Shaping a nanobody against an Fe-S metabolism associated domain

The target is a bacterial Fe-S metabolism associated domain-containing protein. The site is a mostly helical surface where acidic side chains surround a few aromatic ones.

Target sequence: MRKLPERLEEIIEDFNYCEGQEKLEYLLEFAESLPPLPNWLQGRQAEMDQVHECITPIFIYPEKKGDGFFFHFDIPQESPTVRGFGAVLQQAFDGATLAQLQAVPNEFYLKMGLQSVLSGQRLNGISAMLAHMKRLAADLSIQ

Starting nanobody: DVQLVESGGGLVQPGGSLRLSCAASESILEFILLAWYRQGPGEQRELVAVIRRSGRTDYADSVKGRFTISRDNAKNMVYLLMSNLRPEDTAVYYCNRSSPRPWGQGTQVTVSS

Predicted starting complex, target first:
Amino acid sequence: MRKLPERLEEIIEDFNYCEGQEKLEYLLEFAESLPPLPNWLQGRQAEMDQVHECITPIFIYPEKKGDGFFFHFDIPQESPTVRGFGAVLQQAFDGATLAQLQAVPNEFYLKMGLQSVLSGQRLNGISAMLAHMKRLAADLSIQ
Amino acid sequence: DVQLVESGGGLVQPGGSLRLSCAASESILEFILLAWYRQGPGEQRELVAVIRRSGRTDYADSVKGRFTISRDNAKNMVYLLMSNLRPEDTAVYYCNRSSPRPWGQGTQVTVSS
Repeated sequence: MRKLPERLEEIIEDFNYCEGQEKLEYLLEFAESLPPLPNWLQGRQAEMDQVHECITPIFIYPEKKGDGFFFHFDIPQESPTVRGFGAVLQQAFDGATLAQLQAVPNEFYLKMGLQSVLSGQRLNGISAMLAHMKRLAADLSIQ
Repeated sequence: DVQLVESGGGLVQPGGSLRLSCAASESILEFILLAWYRQGPGEQRELVAVIRRSGRTDYADSVKGRFTISRDNAKNMVYLLMSNLRPEDTAVYYCNRSSPRPWGQGTQVTVSS
């Protein structure tokens, strides 16, 4: 039960091979992979969960397919670092069960060494995004 | 999207050598990390070798001294030279920019005892 999702372990390992500013550049590569909202969700921001802990307007929408969860993110193009976080989280937890989501601490970025290159404000943003994902998944599981 | 296509696998005897190739559909010059991974039967995929944009390399302990990763930015190629192969090296080998992207089909390496 303490096993991280396989994709998250791969991402953590990749970041640990990055040194200093390479971590931020690699995060930008992730940002390029964040898909736009699906057509059926575009224009429906009011139905998405906003991460109010962040000044950046971050919106998250969960889907459940079987026991697996999938997340959609709406994050401004001018916030590439936050978009990188969104891409990492989306990939790491693609199809994850509620138990797998809840097993990952909100401070998982410590395993990636991101504290050495990001401000405390940015790190709090990552933690808040994951916390929102966990809450959304838990709420959807009750229904 | 960048495609990475692995080739060069095959059947080899213990102690033998193989050179794996990875062809990229686009320039690899700006990729921060390029890496080879492998997945043996019933095992999790593991990182084998990494080469950074700077040229600096690192290897899994199990292959240090036997494997060499290199990149040819002009040809958009990544290579894995494998020497002194062991049965434990039997796996499907994957080339990747180490994220973000889906895995390719890989190339099978079989070291028969």

Numbering runs sequentially along each chain and follows no antibody scheme. Every structure and binding change here is a computational prediction, not a measurement.

At the start, binder L33, L47, V50 and D58 gather around target Y17, while binder R53, R56 and R97 form salt bridges with target E25, E19 and E29. Each candidate alters the working design, the best one so far, and is compared with it.

Q: If you try E30Y + L33V + S98L in the binder, what do you expect for binding?

A: A predicted decline. In the working design, L33 in CDR1 rests against target D14, Y17 and C18, and S98 in CDR3 against target D14 and Y26. Binder E30 only grazes the surface. The candidate cannot be placed reliably, so its contacts offer no explanation.

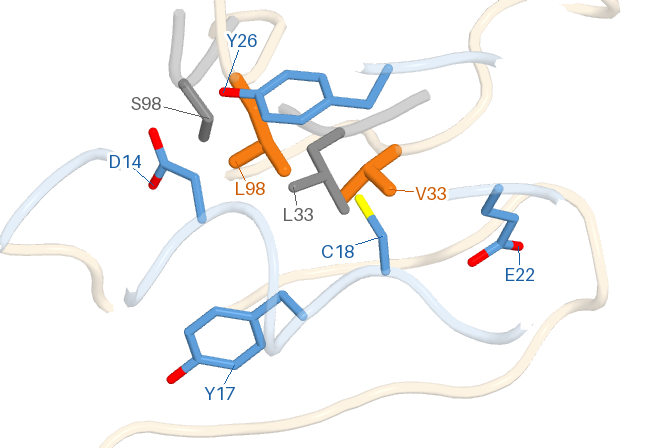
S98L and L33V near target D14, Y17 and Y26, with old side chains gray, new ones orange and target residues blue. Here and below, any dashes link polar atoms that lie close in one sampled model; only those that persist from model to model count as bonds in the text.

Q: What happens to binding with S98N + S99D + R101W?

A: It is predicted to fall sharply, and no dependable pose emerges. Binder S99 starts against target F30, and R101 sits near the like charge of target R7. Adding an aspartate to CDR3 may be costly on this acidic surface, but the three effects cannot be separated.

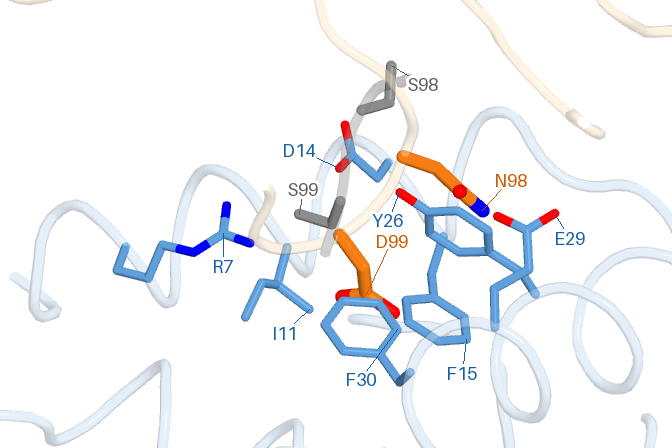
S99D and S98N laid onto the earlier pose, near target D14, Y26 and F30.

Q: True or false: with I32M + D58N + R97S, the nanobody binds less well than the working design.

A: True, in the prediction. Serine cannot keep the salt bridge from binder R97 to target E29. The other changes alter residues lying against target E22, E25, E29 and Y17, and the new pose is too uncertain to assign blame.

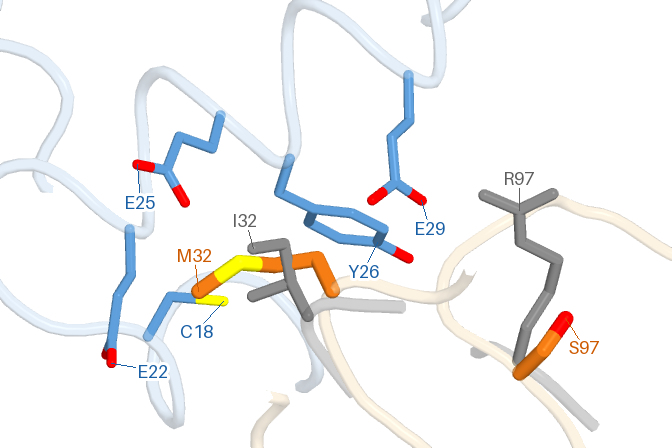
I32M and R97S near target E22, E25 and E29.

Q: Is the effect of F31H + I32Y + R56N on affinity positive, negative or null?

A: Negative, as modelled. Binder position 56 gives up the charge that pairs with target E19, and tyrosine may be too bulky at binder position 32. Both are inferences, since the candidate has no trustworthy placement.

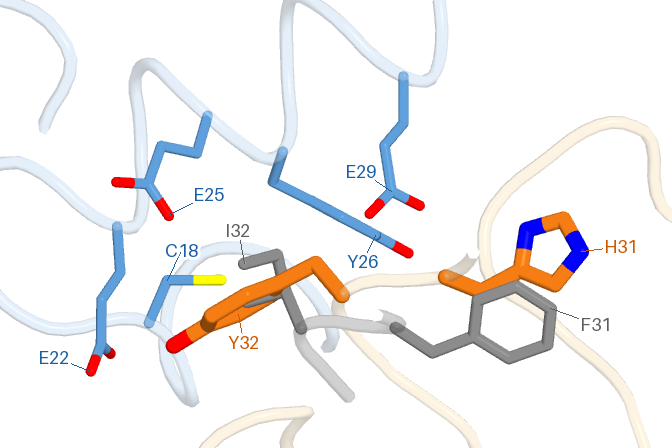
I32Y and F31H near target E22, Y26 and E29.

Q: With V50T + S98I + R101F, is binding tightened or loosened?

A: Loosened, by the computed result. Threonine adds polarity where binder V50 meets the ring of target Y17, and isoleucine adds bulk where binder S98 meets target D14 and Y26. Either could hurt, but the geometry is unresolved.

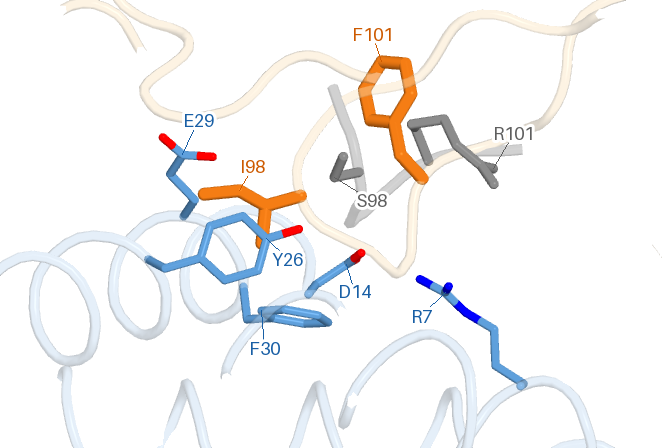
S98I and R101F laid onto the earlier pose, near target R7, D14 and Y26.

Q: What would you anticipate from S99P alone?

A: A decline in predicted binding. Proline replaces the serine beside target F30, removing a hydroxyl and a backbone NH while restricting the loop. CDR3 may need those features, though there is no reliable pose to check.

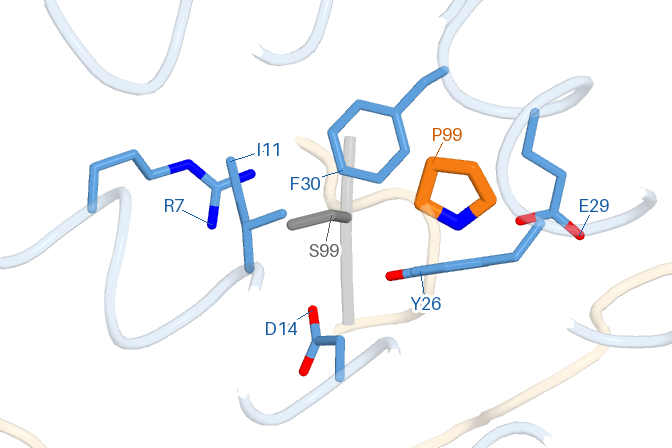
S99P laid onto the earlier pose, near target D14, Y26 and F30.

Q: What happens to binding with I32V + P100I + R101N?

A: It is predicted to rise greatly, and this becomes the working design. Binder V32 keeps the backbone hydrogen bond to target E29 and now leans on target Y26. Where P100 touched target S33, I100 lies against target Y26, E29 and F30, a plausible home for a hydrophobic side chain.

Binder N101 replaces a like-charge encounter with target R7 by a hydrogen bond, and also makes a backbone hydrogen bond with target Q91. Elsewhere, binder R97 gains a salt bridge to target E32, although binder R45 now approaches target R7. The three changes share the credit.

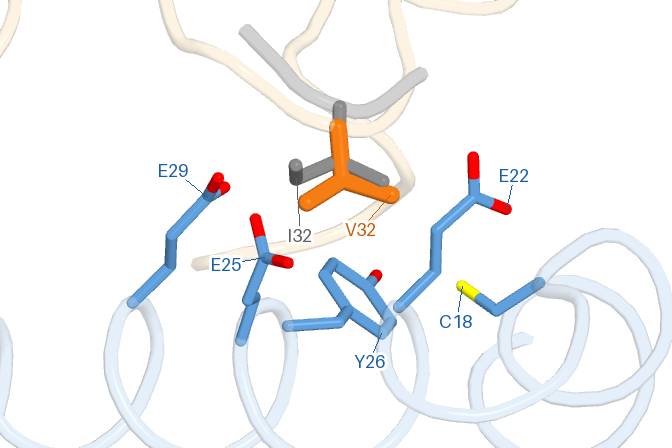
I32V near target E22, E25, Y26 and E29.

Q: True or false: V32P + I100F + N101S binds less well than the working design.

A: True, by a wide predicted margin. Proline could disturb the backbone bond to target E29, phenylalanine could crowd target Y26 and F30, and serine may fall short of target R7. Without a credible pose, these remain guesses.

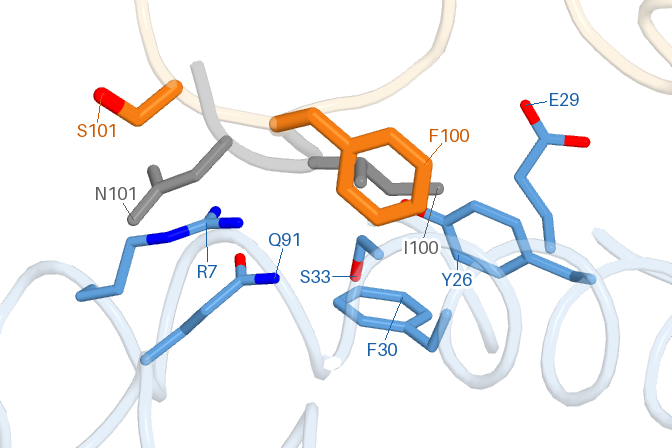
I100F and N101S near target R7, Y26, F30 and Q91.

Q: Is the effect of E30R + R52K + D58F positive, negative or null?

A: Positive for predicted affinity, and all three carry forward. Binder R30 forms a salt bridge with target E32. K52 keeps the arginine's hydrogen bond to the backbone of target Y17 and adds salt bridges to target E19 and E22. F58 offers target Y17 an aromatic neighbour in place of an acid. Shedding two negative charges probably suits this acidic site.

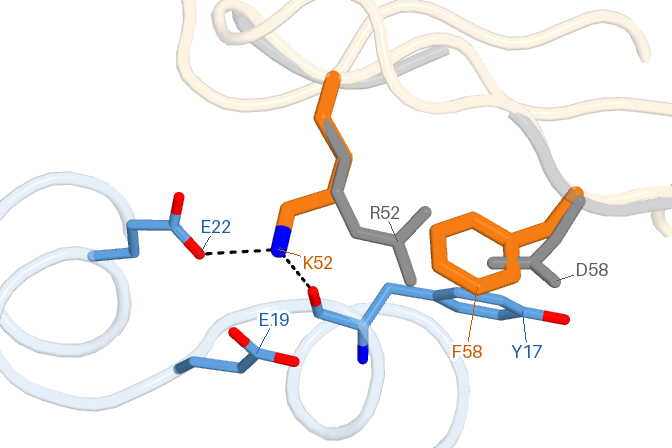
R52K and D58F near target Y17, E19 and E22.

Q: Does F31N + S99E + N101E tighten or loosen binding?

A: It loosens it greatly in the model. Binder N31 hydrogen-bonds to target E29, and E101 pairs with target R7. But E99 trades the serine's side-chain hydrogen bond for a negative charge beside target E10 and D14, and binder K52 loses its bridge to target E19. Repulsion plausibly outweighs the gains.

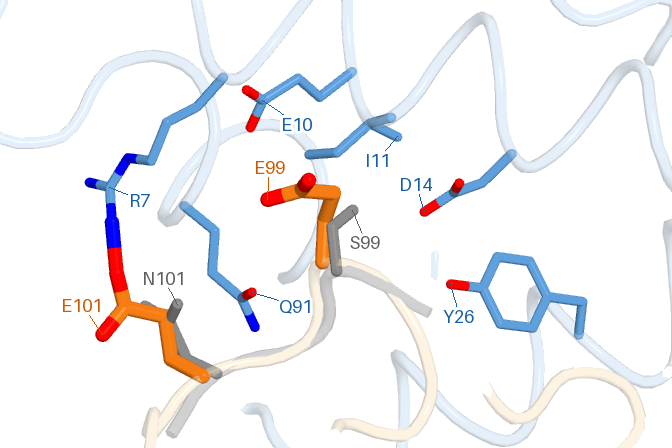
S99E and N101E near target R7, E10, D14 and Q91.

Q: If you try V32E + F58L + N101T, what do you expect?

A: A steep predicted decline. The new glutamate puts a negative charge against target E22, where valine was neutral. Binder T101 loses the asparagine's hydrogen bonds to target R7 and Q91. Binder L58 still contacts target Y17, making the other two changes the likelier causes.

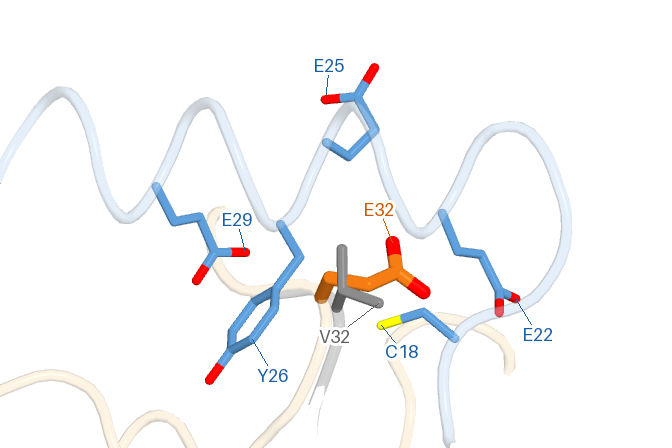
V32E near target E22, E25 and E29.

Q: Where does binding go with R30Y + V32T + R97K?

A: Far down, according to the prediction. Both binder arginines form salt bridges with target E32, and both bridges vanish: Y30 hardly reaches the target, and K97 pairs with target E29 instead. Binder T32 adds a hydrogen bond to target E29 but slips off target E22 and E25. The new contacts apparently fail to cover the losses.

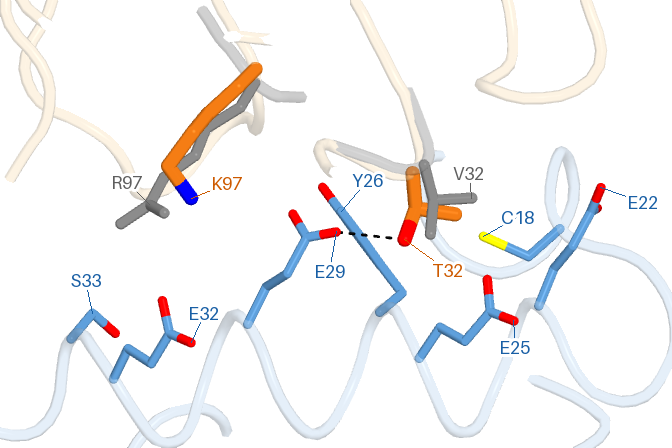
V32T and R97K near target Y26, E29 and E32.

Q: True or false: R30Y + F31E + I100V weakens binding.

A: True, and the computed loss is large. Binder position 30 again loses its salt bridge, and E31 brings a like charge to target E29. The shorter V100 gives up the packing against target Y26, E29 and F30. Each may contribute.

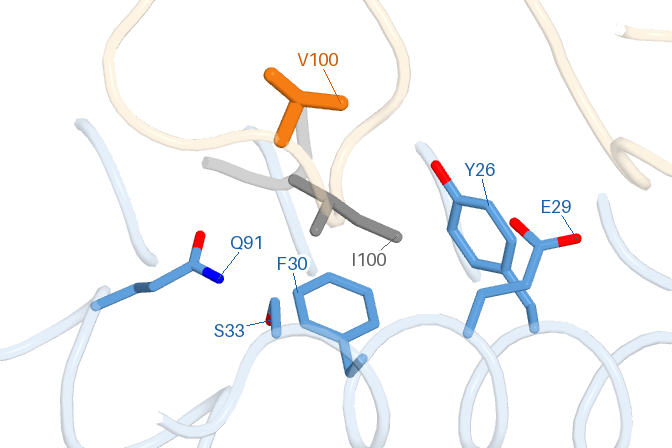
I100V near target Y26, E29, F30 and Q91.

Q: In the current working design, is the effect of S99P positive, negative or null?

A: Negative for modelled affinity. Binder S99 now makes both backbone and side-chain hydrogen bonds with target D14. Proline nestles against target R7, E10, I11 and D14 but loses both bonds, and binder N101 loses its bond to target R7. This suggests that packing does not replace the polar contacts here.

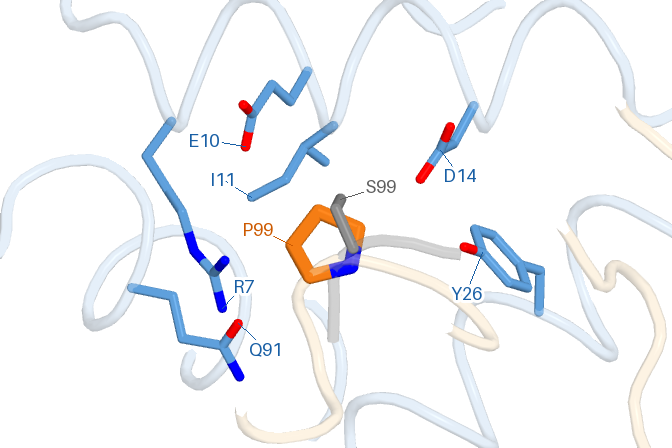
S99P near target R7, E10, I11 and D14.

Q: With S98G, is binding tightened or loosened?

A: Tightened, by prediction, and the change is kept. Glycine scarcely meets target D14 and Y26, where serine made contact. Yet binder V32 and L33 now rest on target Y26, and binder S99 gains a backbone hydrogen bond to it. Removing the side chain may let the neighbours settle closer. That fits the declines with leucine, asparagine and isoleucine here, although each came with other changes.

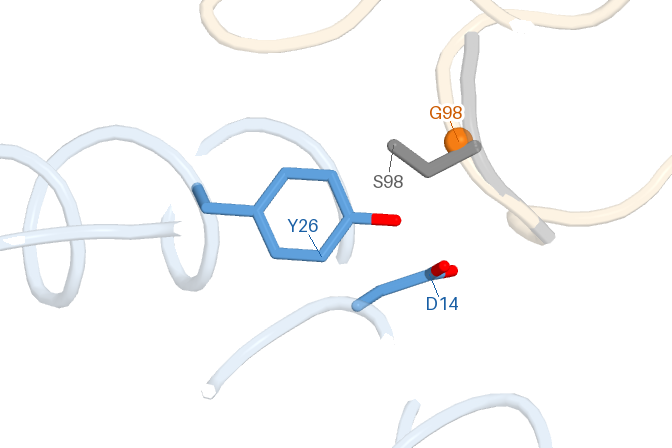
S98G near target D14 and Y26.

Q: What happens to binding with F31L?

A: It is predicted to stay about the same, so the working design keeps F31. Either side chain only skims target E29, which probably leaves little to gain or lose.

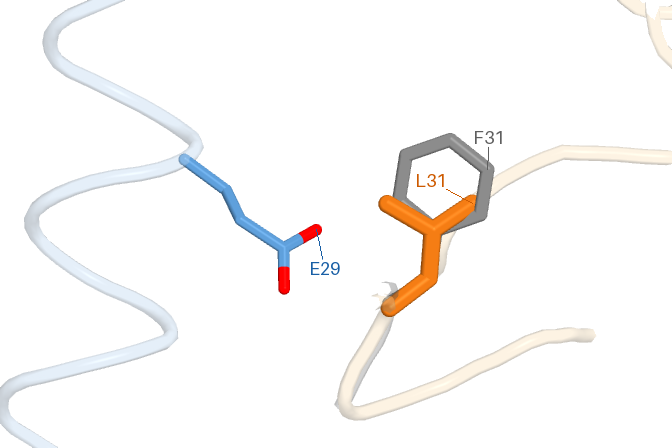
F31L near target E29.

The best design carries E30R + I32V + R52K + D58F + S98G + P100I + R101N. Its interface is modelled with confidence, and its predicted binding is far better than at the start.

Final sequence: DVQLVESGGGLVQPGGSLRLSCAASESILRFVLLAWYRQGPGEQRELVAVIKRSGRTFYADSVKGRFTISRDNAKNMVYLLMSNLRPEDTAVYYCNRGSINPWGQGTQVTVSS

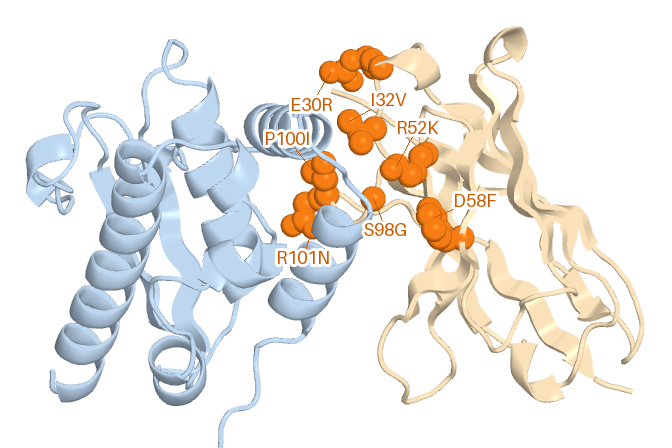
The final complex, with the target pale blue, the binder pale orange and side chains that differ from the start as orange spheres.

So what does this target want? The predictions favor positive binder side chains facing its acids: R30 and R97 at target E32, K52 at target E19 and E22, R53 at target E25 and R56 at target E19. They favor hydrophobic cover for its aromatics, with binder L33, L47, V50 and F58 around target Y17, V32 on target Y26, and I100 across target Y26 and F30.

In CDR3, they favor glycine at 98, serine at 99 to bond with target D14 alongside framework Y37, and asparagine at 101 for target R7 and Q91. They argue against acids at binder positions 31, 32 and 99, bulk at 98, proline at 99 and losing the bridges to target E32. The evidence is most direct for glycine at 98 and against proline at 99, since the other lessons come from changes made in groups.